# Antibody mutations at the surface of a bacterial ABM domain

The site on this bacterial ABM domain-containing protein posed a mixed chemical problem. Acidic side chains, basic side chains and exposed aromatic rings shared one surface, so an antibody had to cover nonpolar groups while accommodating the charges around them. All structures and outcomes here were computed predictions, and none was tested experimentally.

Target sequence: MLVRIVKMSFEPTKIEEFLANFETVKEKIRNFEGCNFLELYRDQNTTNIFFTYSYWNSEDDLNNYRHSDLFNSVWAKTKPMFNAKPEAWSVDKIASLK

Starting antibody variable domains: VH: EVQLVQSGAEVKKPGSSVKVSCKASGGSTDSPHASWVRQAPGQGLEWMGGIMEIFGETNYAQKFQGRVTITADESTSTAYMELSSLRSEDTAVYYCARLLSLDGGFRPSWGQGTLVTVSS VL: NFMLTQPHSVSESPGKTVTISCTRSSGSIGKNPVYWYQQRPGSAPTTVIYRNNKRPSGVPDRFSGSIDSSSNSASLTISGLKTEDEADYYCQSKGDSSFEMVFGGGTKLTVL

Here is the predicted structure of the unmutated complex.
Amino acid sequence: MLVRIVKMSFEPTKIEEFLANFETVKEKIRNFEGCNFLELYRDQNTTNIFFTYSYWNSEDDLNNYRHSDLFNSVWAKTKPMFNAKPEAWSVDKIASLK
Amino acid sequence: EVQLVQSGAEVKKPGSSVKVSCKASGGSTDSPHASWVRQAPGQGLEWMGGIMEIFGETNYAQKFQGRVTITADESTSTAYMELSSLRSEDTAVYYCARLLSLDGGFRPSWGQGTLVTVSS
Amino acid sequence: NFMLTQPHSVSESPGKTVTISCTRSSGSIGKNPVYWYQQRPGSAPTTVIYRNNKRPSGVPDRFSGSIDSSSNSASLTISGLKTEDEADYYCQSKGDSSFEMVFGGGTKLTVL
């Protein structure tokens, strides 16, 4: 199980557009083969900063998504909305507590 | 129409390094990643590595691990490949390849190639 | 990881049809989309088929691609052969590692 974390920083004037776009694609991403989990977070203090957390069965499944037309079209729309370079991590879950 | 334009041919001595550039121009949509592929004279295509430009994430073929560095500059839509500790076997044409957004979808497009000749 | 095997060369007369095979050594050929590139002497490769069977605009409809799960292979078919089709042809699929491209060994097409 691979956990993918993405941090995005948006131009403040683009946040509403980003959220609207996410609403149109979130189910397509969640239902992509090998995706088991998807959440979007917003920093409480620096409110133009957002994170996505997603779970994938394998690195190969994540790479299939990242080579898909879905991924390419989502990122083509989203990239112009950033005010800083996004960051991403692929991580293992070391501990999970209730 | 989006085109991939690479830097010009280079002649290098063994033990030196080369840095090849690949600029995407004429397009409205950035590809999420770029790959570098080389072709030695009379040989087939060999993948060297790639980068997801947005995140700066890289992966390299084991053969080149430790000698290749792939970077990108999003502000200029340019990817770079640097190969160090050059030897005569590195004489090849070096290509960049990217998925570009064209009518109806994303498909691989290739740069024109950059000949790197390594000779003493 | 897997390998893609192509015939070293094929030849056929103008106006005829050729099929170039691309056989995957392990795992299903259908696991990842297959791409086909044409490379004329002295030139960069160009995409003639993407995602198994799709043609870029500008590529003649006499070029077609297919997948055969029973032989675990992809095929590039060129009908109505013209002398300008003489080139090297490579198949390619995504490998198991991030950004990895796995190429077939290439096929030299001669049009006699």

Residues were numbered sequentially along each chain, with heavy and light denoting the antibody's chains. At the start, heavy CDR-H2 lay against target W75, P86 and their neighbours, CDR-H3 met the helix around target N72, and the light chain faced the stretch from target E59 to H67. Each candidate was made from, and compared with, the best design so far, called the reference.

1. Light D96S made predicted binding stronger. In CDR-L3, the aspartate had held a negative charge close to target D60, whereas the neutral serine formed a backbone hydrogen bond with target N63. Relief of the repulsion between carboxylates was the likely benefit. This candidate became the reference.

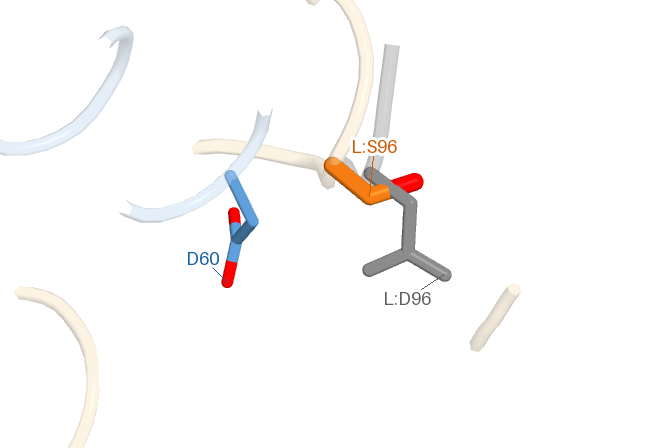
Light D96S beside target D60, with the old side chain in gray, the new one in orange and the target in blue. Throughout, dashed lines are the polar contacts of just the one model drawn; the text counts only contacts that most of the models share.

2. Heavy E57Y with heavy F106T was expected to hurt badly, and both were dropped. Heavy E57 in CDR-H2 had formed salt bridges with target R4 and R66, while heavy F106 in CDR-H3 had rested against target D69, N72 and S73. The candidate could not be placed reliably on the target. Losing the charge, losing the ring, or both could have been responsible.

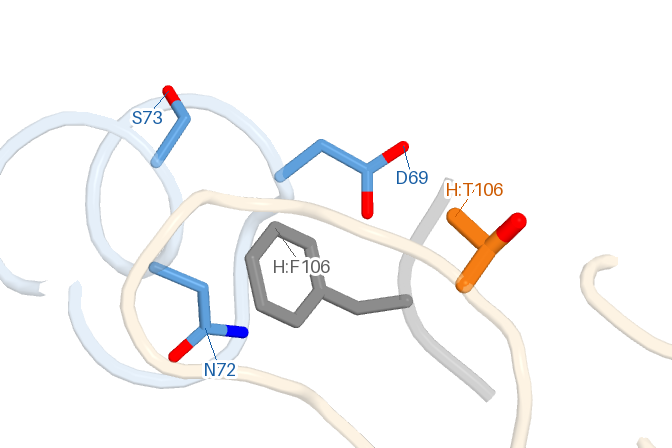
Heavy F106T overlaid on the reference pose, with target D69, N72 and S73.

3. With heavy F55R, the modelled interaction got much weaker. This CDR-H2 phenylalanine had nestled among target V6, W75, P86, E87 and A88, and no trustworthy arrangement emerged for its replacement. A flexible, charged arginine probably suited that largely nonpolar patch poorly. The phenylalanine stayed.

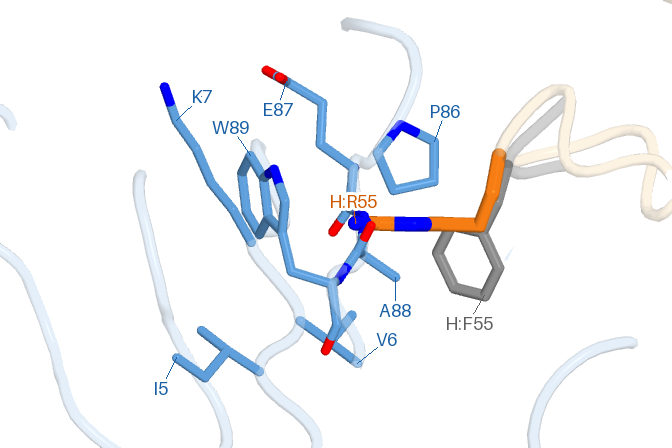
Heavy F55R overlaid on the reference pose, with target residues including V6, P86, E87 and A88.

4. Heavy L99D and light S97E together weakened predicted binding and were not kept. Heavy position 99, in CDR-H3, only grazed target N72 before and after. The new CDR-L3 glutamate made a backbone hydrogen bond with target N63 but brought its charge near target E59. Heavy H33 also lost its hydrogen bond to the backbone of target R66. Repulsion was a plausible cause, although neither mutation was tested alone.

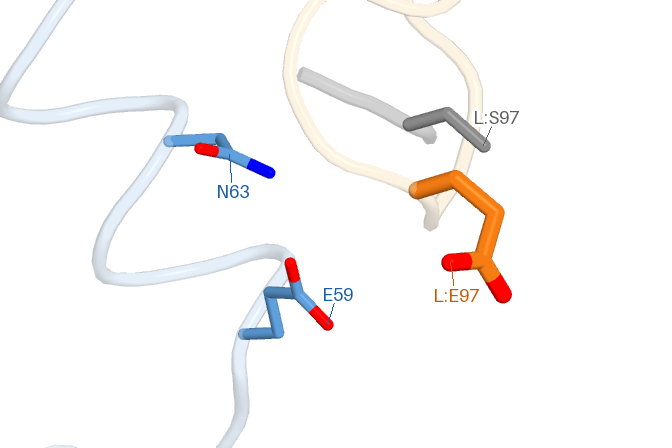
Light S97E with target E59 and N63.

5. Heavy T29S left predicted binding essentially unchanged. Neither threonine nor serine made a lasting target contact from this CDR-H1 position, so removing a methyl group apparently mattered little. The reference stood.

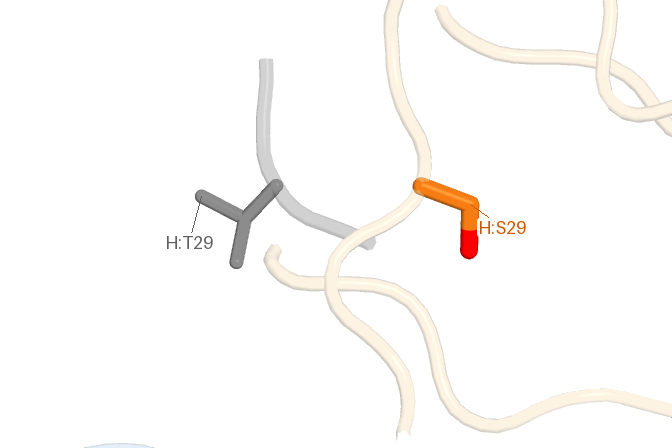
Heavy T29S, with the old binder overlaid on the new pose and no target residue near enough to draw.

6. Pairing heavy F55Y with heavy G56Q made the modelled interaction far weaker, and the pair was discarded. Tyrosine added a hydroxyl to the ring that had lain against target V6 and W75. Glutamine replaced a glycine that had only brushed target K85. Glycine permits backbone angles that other residues resist, so CDR-H2 may have been distorted, but there was no dependable model of the complex to show it.

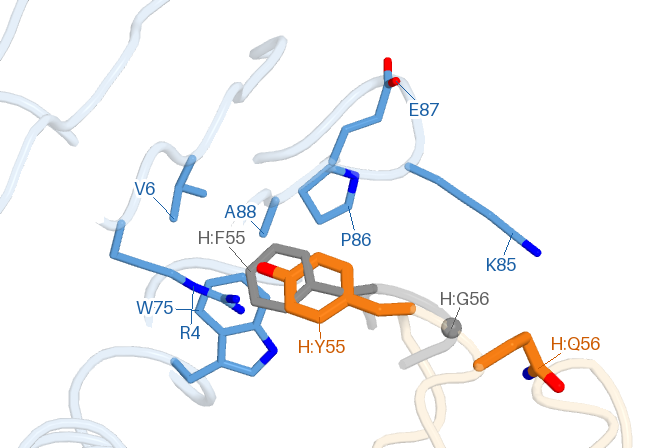
Heavy F55Y and G56Q with target residues including V6, W75, K85 and P86.

7. Heavy T29I plus heavy M52D was expected to make little difference, and neither was carried forward. Heavy position 29 still had no stable contact. In CDR-H2, the methionine's packing against target R66 and F71 gave way to an aspartate salt bridge with R66. Heavy S31 gained a hydrogen bond to target N72, while heavy I54 lost contact with target K79 and F82. The polar gains may simply have offset the lost packing.

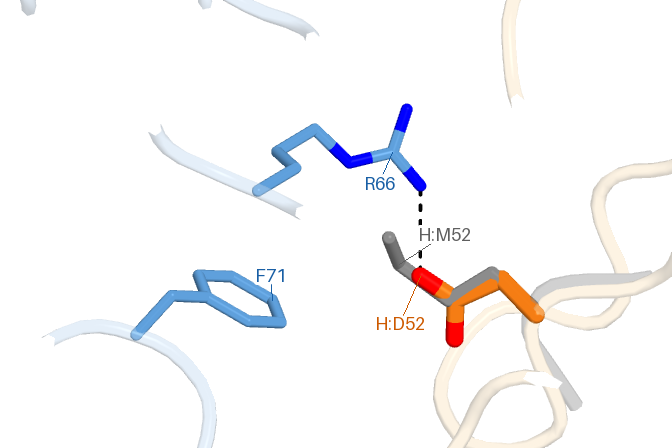
Heavy M52D with target R66 and F71.

8. Heavy P32L and light K31R strengthened the modelled interaction, and both entered the reference. The CDR-H1 leucine kept proline's contacts with target F71 and N72 and also reached W75. In CDR-L1, lysine had scarcely met target D60 and N64. Arginine formed salt bridges with target D60 and D61, a hydrogen bond to S58 and a backbone hydrogen bond to N64, although light K94 lost its own salt bridge to target D60. Arginine's broad charged group can engage neighbouring acids at once, but either mutation could have supplied the gain.

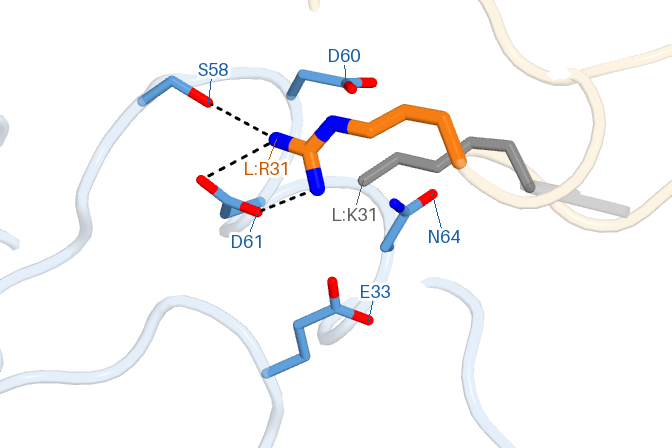
Light K31R with target E33, S58, D60, D61 and N64.

9. Heavy F106W with light K94Y was expected to help, and this candidate became the reference. Tryptophan preserved the phenylalanine's contacts with target D69, N72 and S73, extended to A76 and added a hydrogen bond to S73. In CDR-L3, tyrosine lay against target H67 as lysine had. The larger heavy-chain ring offered the more visible explanation, though its effect was not isolated. The gain came despite light S98 losing its hydrogen bonding to target E59.

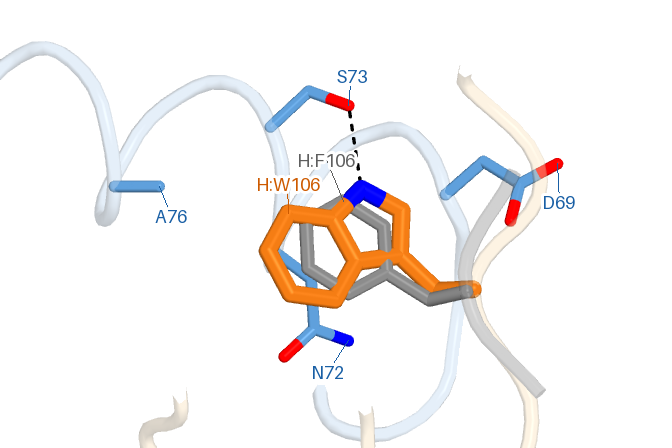
Heavy F106W with target D69, N72, S73 and A76.

10. After heavy G105S, predicted binding was about the same. Both residues at this CDR-H3 position merely skimmed target D69. A salt bridge appeared between light R51 and target D69, as did a hydrogen bond between light S98 and target E59, yet these brought no clear advantage. Glycine was retained.

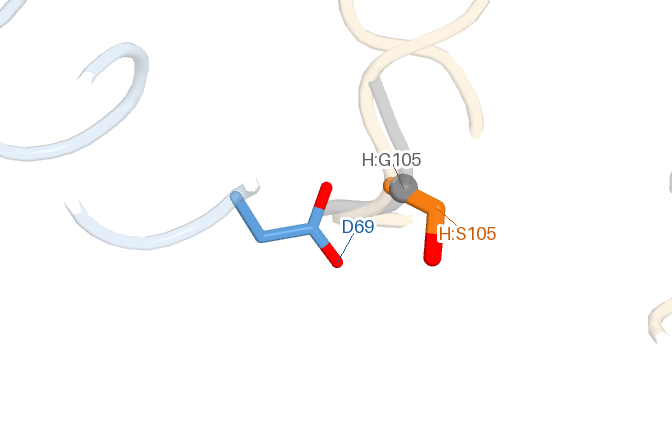
Heavy G105S beside target D69.

11. Light R31N combined with light R51H gave weaker predicted binding, so both arginines stayed. The short, neutral asparagine lost the salt bridges to target D60 and D61 and hardly reached N64. In CDR-L2, histidine gave up a hydrogen bond to the backbone of target H67 for a glancing contact with D69. Removing positive charge from this acidic face probably hurt, though the cost could not be divided between the mutations.

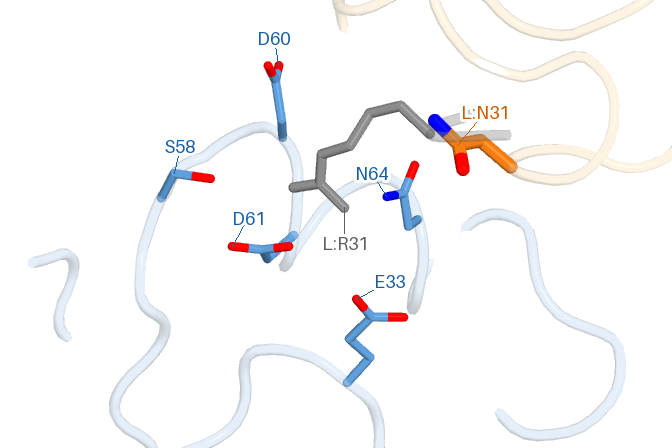
Light R31N with target E33, S58, D60, D61 and N64.

12. Heavy F55Y alone was expected to hurt and was set aside. Tyrosine still met target W75, P86, E87 and A88 but no longer packed against V6, suggesting that its hydroxyl fitted the nonpolar patch poorly. The backbone hydrogen bond between heavy E53 and target K85 also disappeared. The setback was smaller than in candidate 6, hinting that heavy G56Q had added harm there, although the references differed.

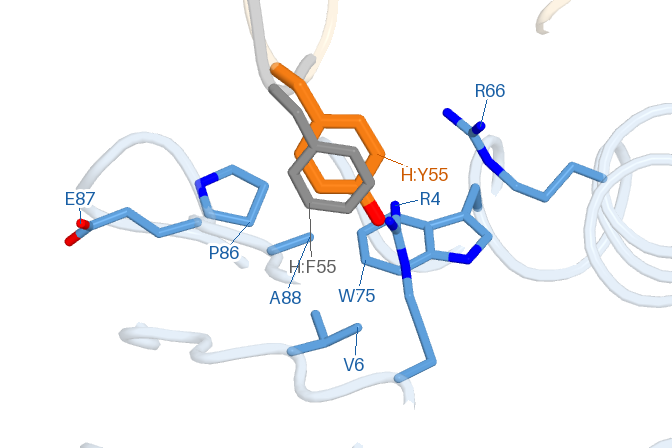
Heavy F55Y with target residues including V6, W75, P86 and A88.

13. With heavy F55M and heavy W106L, the modelled interaction got weaker. Methionine kept target W75, P86 and A88 but lost V6 and E87. Leucine held only target N72, giving up the tryptophan's wider packing and hydrogen bonds. Both replacements were hydrophobic, so ring size and shape seemed to matter at one or both positions. The reference kept its aromatic residues.

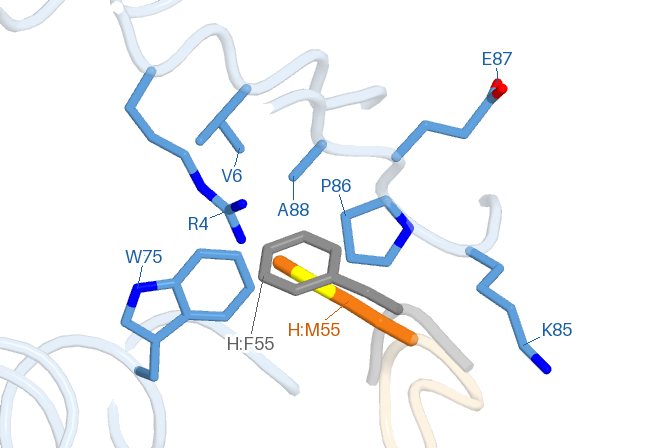
Heavy F55M with target residues including V6, W75, P86, E87 and A88.

14. Heavy T29S with heavy L99R weakened predicted binding, and neither was adopted. Serine lost only a faint contact with target K79 and had been neutral in candidate 5, which pointed toward the arginine. Yet arginine packed against target H67 and hydrogen-bonded to its backbone, where leucine had only brushed H67 and N72. The contacts did not explain this result.

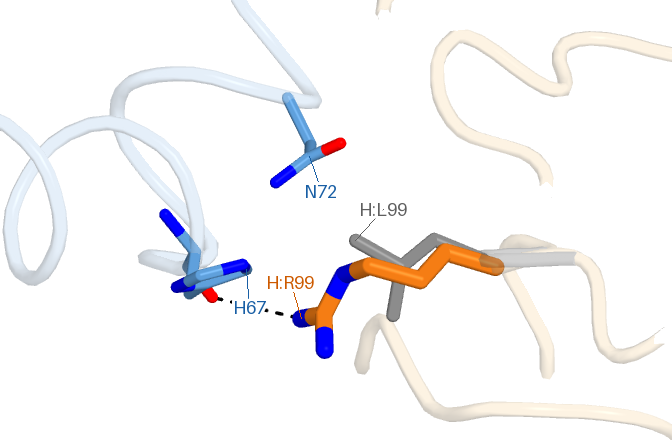
Heavy L99R with target H67 and N72.

15. Light S98P was expected neither to help nor to hurt appreciably. The CDR-L3 serine's hydrogen bond to target R66 was exchanged for proline packing against target N63. Among other shifts, light R51 gained a salt bridge with target D69 while heavy E57 lost its bridge to target R4. These changes may have balanced out, and serine remained.

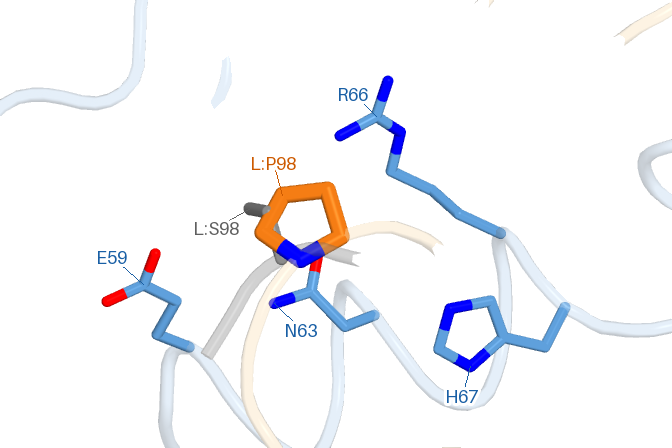
Light S98P with target E59, N63, R66 and H67.

16. Heavy I54W and light S97Y made the modelled interaction weaker and were left behind. The CDR-H2 isoleucine had fitted against target W75, K79, F82 and P86. Tryptophan traded target F82 and P86 for F71 and A76, and heavy L32 lost contact with target W75. Light position 97 touched the target only marginally with either residue. Crowding by the bulky tryptophan was a reasonable inference, though the tyrosine could have contributed.

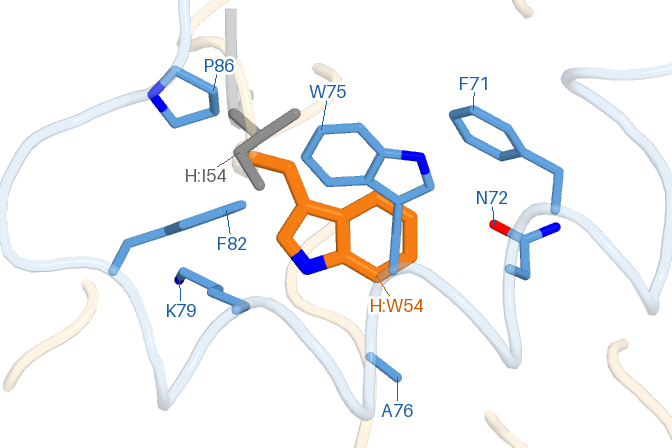
Heavy I54W with target residues including F71, W75, A76, F82 and P86.

17. For heavy L32V with heavy E57R, predicted binding was far weaker, and the reference was unchanged. No reliable bound arrangement was obtained. Valine shortened a side chain that had reached target F71 and W75, and arginine reversed a charge that had paired with target R4. Candidate 2 had also fared very poorly without heavy E57, suggesting that this acid mattered, but each time another mutation came with its loss.

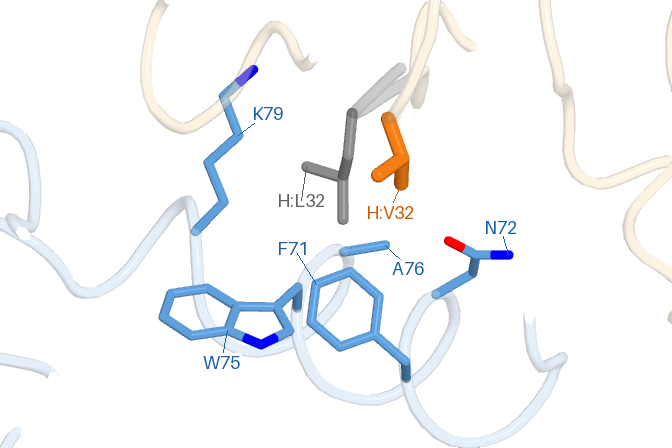
Heavy L32V overlaid on the reference pose, with target F71, N72, W75, A76 and K79.

18. Heavy M52L with light F99N made predicted binding stronger, and both were kept. Leucine stayed against target F71 but gave up the methionine's contact with R66. In CDR-L3, phenylalanine had only grazed target H67, and asparagine likewise just brushed N63 and H67. The contacts offered no clear explanation. Leucine's lower flexibility or the removal of a little-used hydrophobic ring might have contributed.

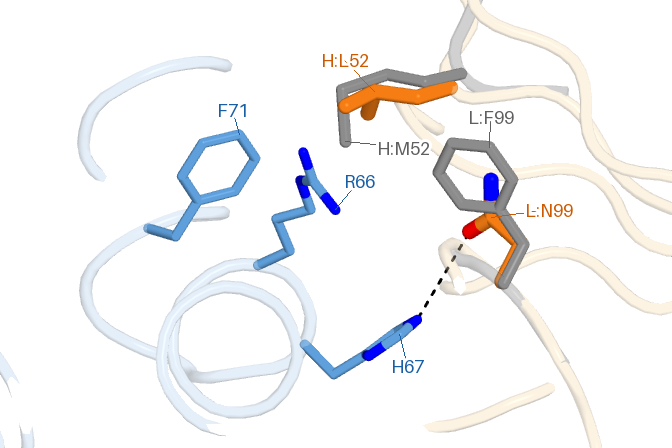
Heavy M52L and light F99N with target R66, H67 and F71.

Candidate 18 was the best design overall, with a confidently modelled interface and much stronger predicted binding than the start. It carried heavy P32L, M52L and F106W together with light K31R, K94Y, D96S and F99N.

Final sequence: VH: EVQLVQSGAEVKKPGSSVKVSCKASGGSTDSLHASWVRQAPGQGLEWMGGILEIFGETNYAQKFQGRVTITADESTSTAYMELSSLRSEDTAVYYCARLLSLDGGWRPSWGQGTLVTVSS VL: NFMLTQPHSVSESPGKTVTISCTRSSGSIGRNPVYWYQQRPGSAPTTVIYRNNKRPSGVPDRFSGSIDSSSNSASLTISGLKTEDEADYYCQSYGSSSNEMVFGGGTKLTVL

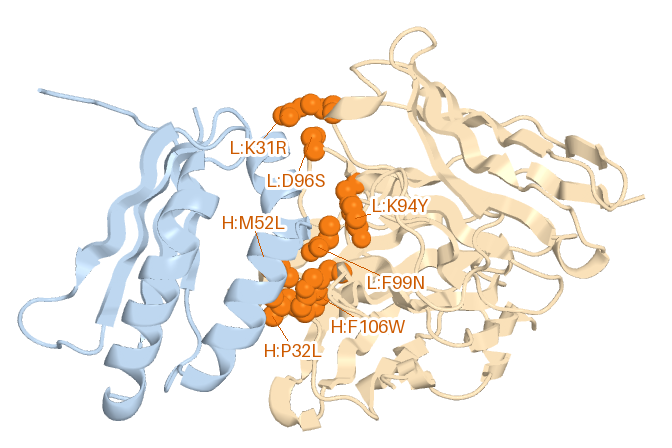
The whole final complex, with the target in pale blue, the binder in pale orange and side chains that differ from the start as orange spheres.

Against this target, the predictions favored closely fitted nonpolar side chains flanked by complementary charges. Heavy F55 had the clearest support, since phenylalanine on the patch around target V6, W75 and P86 outperformed both tyrosine and arginine as single mutations. Beside it, the favored design used medium-sized aliphatic residues, heavy L32, L52 and I54, to cover target F71, W75 and F82. It laid a broad aromatic, heavy W106, along target D69 to A76, and light Y94 against target H67. The evidence for these neighbours came from paired mutations and was less certain.

Around that core, the predictions favored an acid at heavy 57 facing target R4, an arginine at light 31 facing target D60 and D61, and a small neutral residue at light 96. They disfavored acids near target E59 and D60, and also candidates that put a charge at heavy 99 or extra bulk at heavy 54 or 56. Heavy 29, heavy 105 and light 98 tolerated the single mutations tried. Added contacts alone did not ensure stronger predicted binding, so each had to be weighed against the packing and charge pairing it disturbed.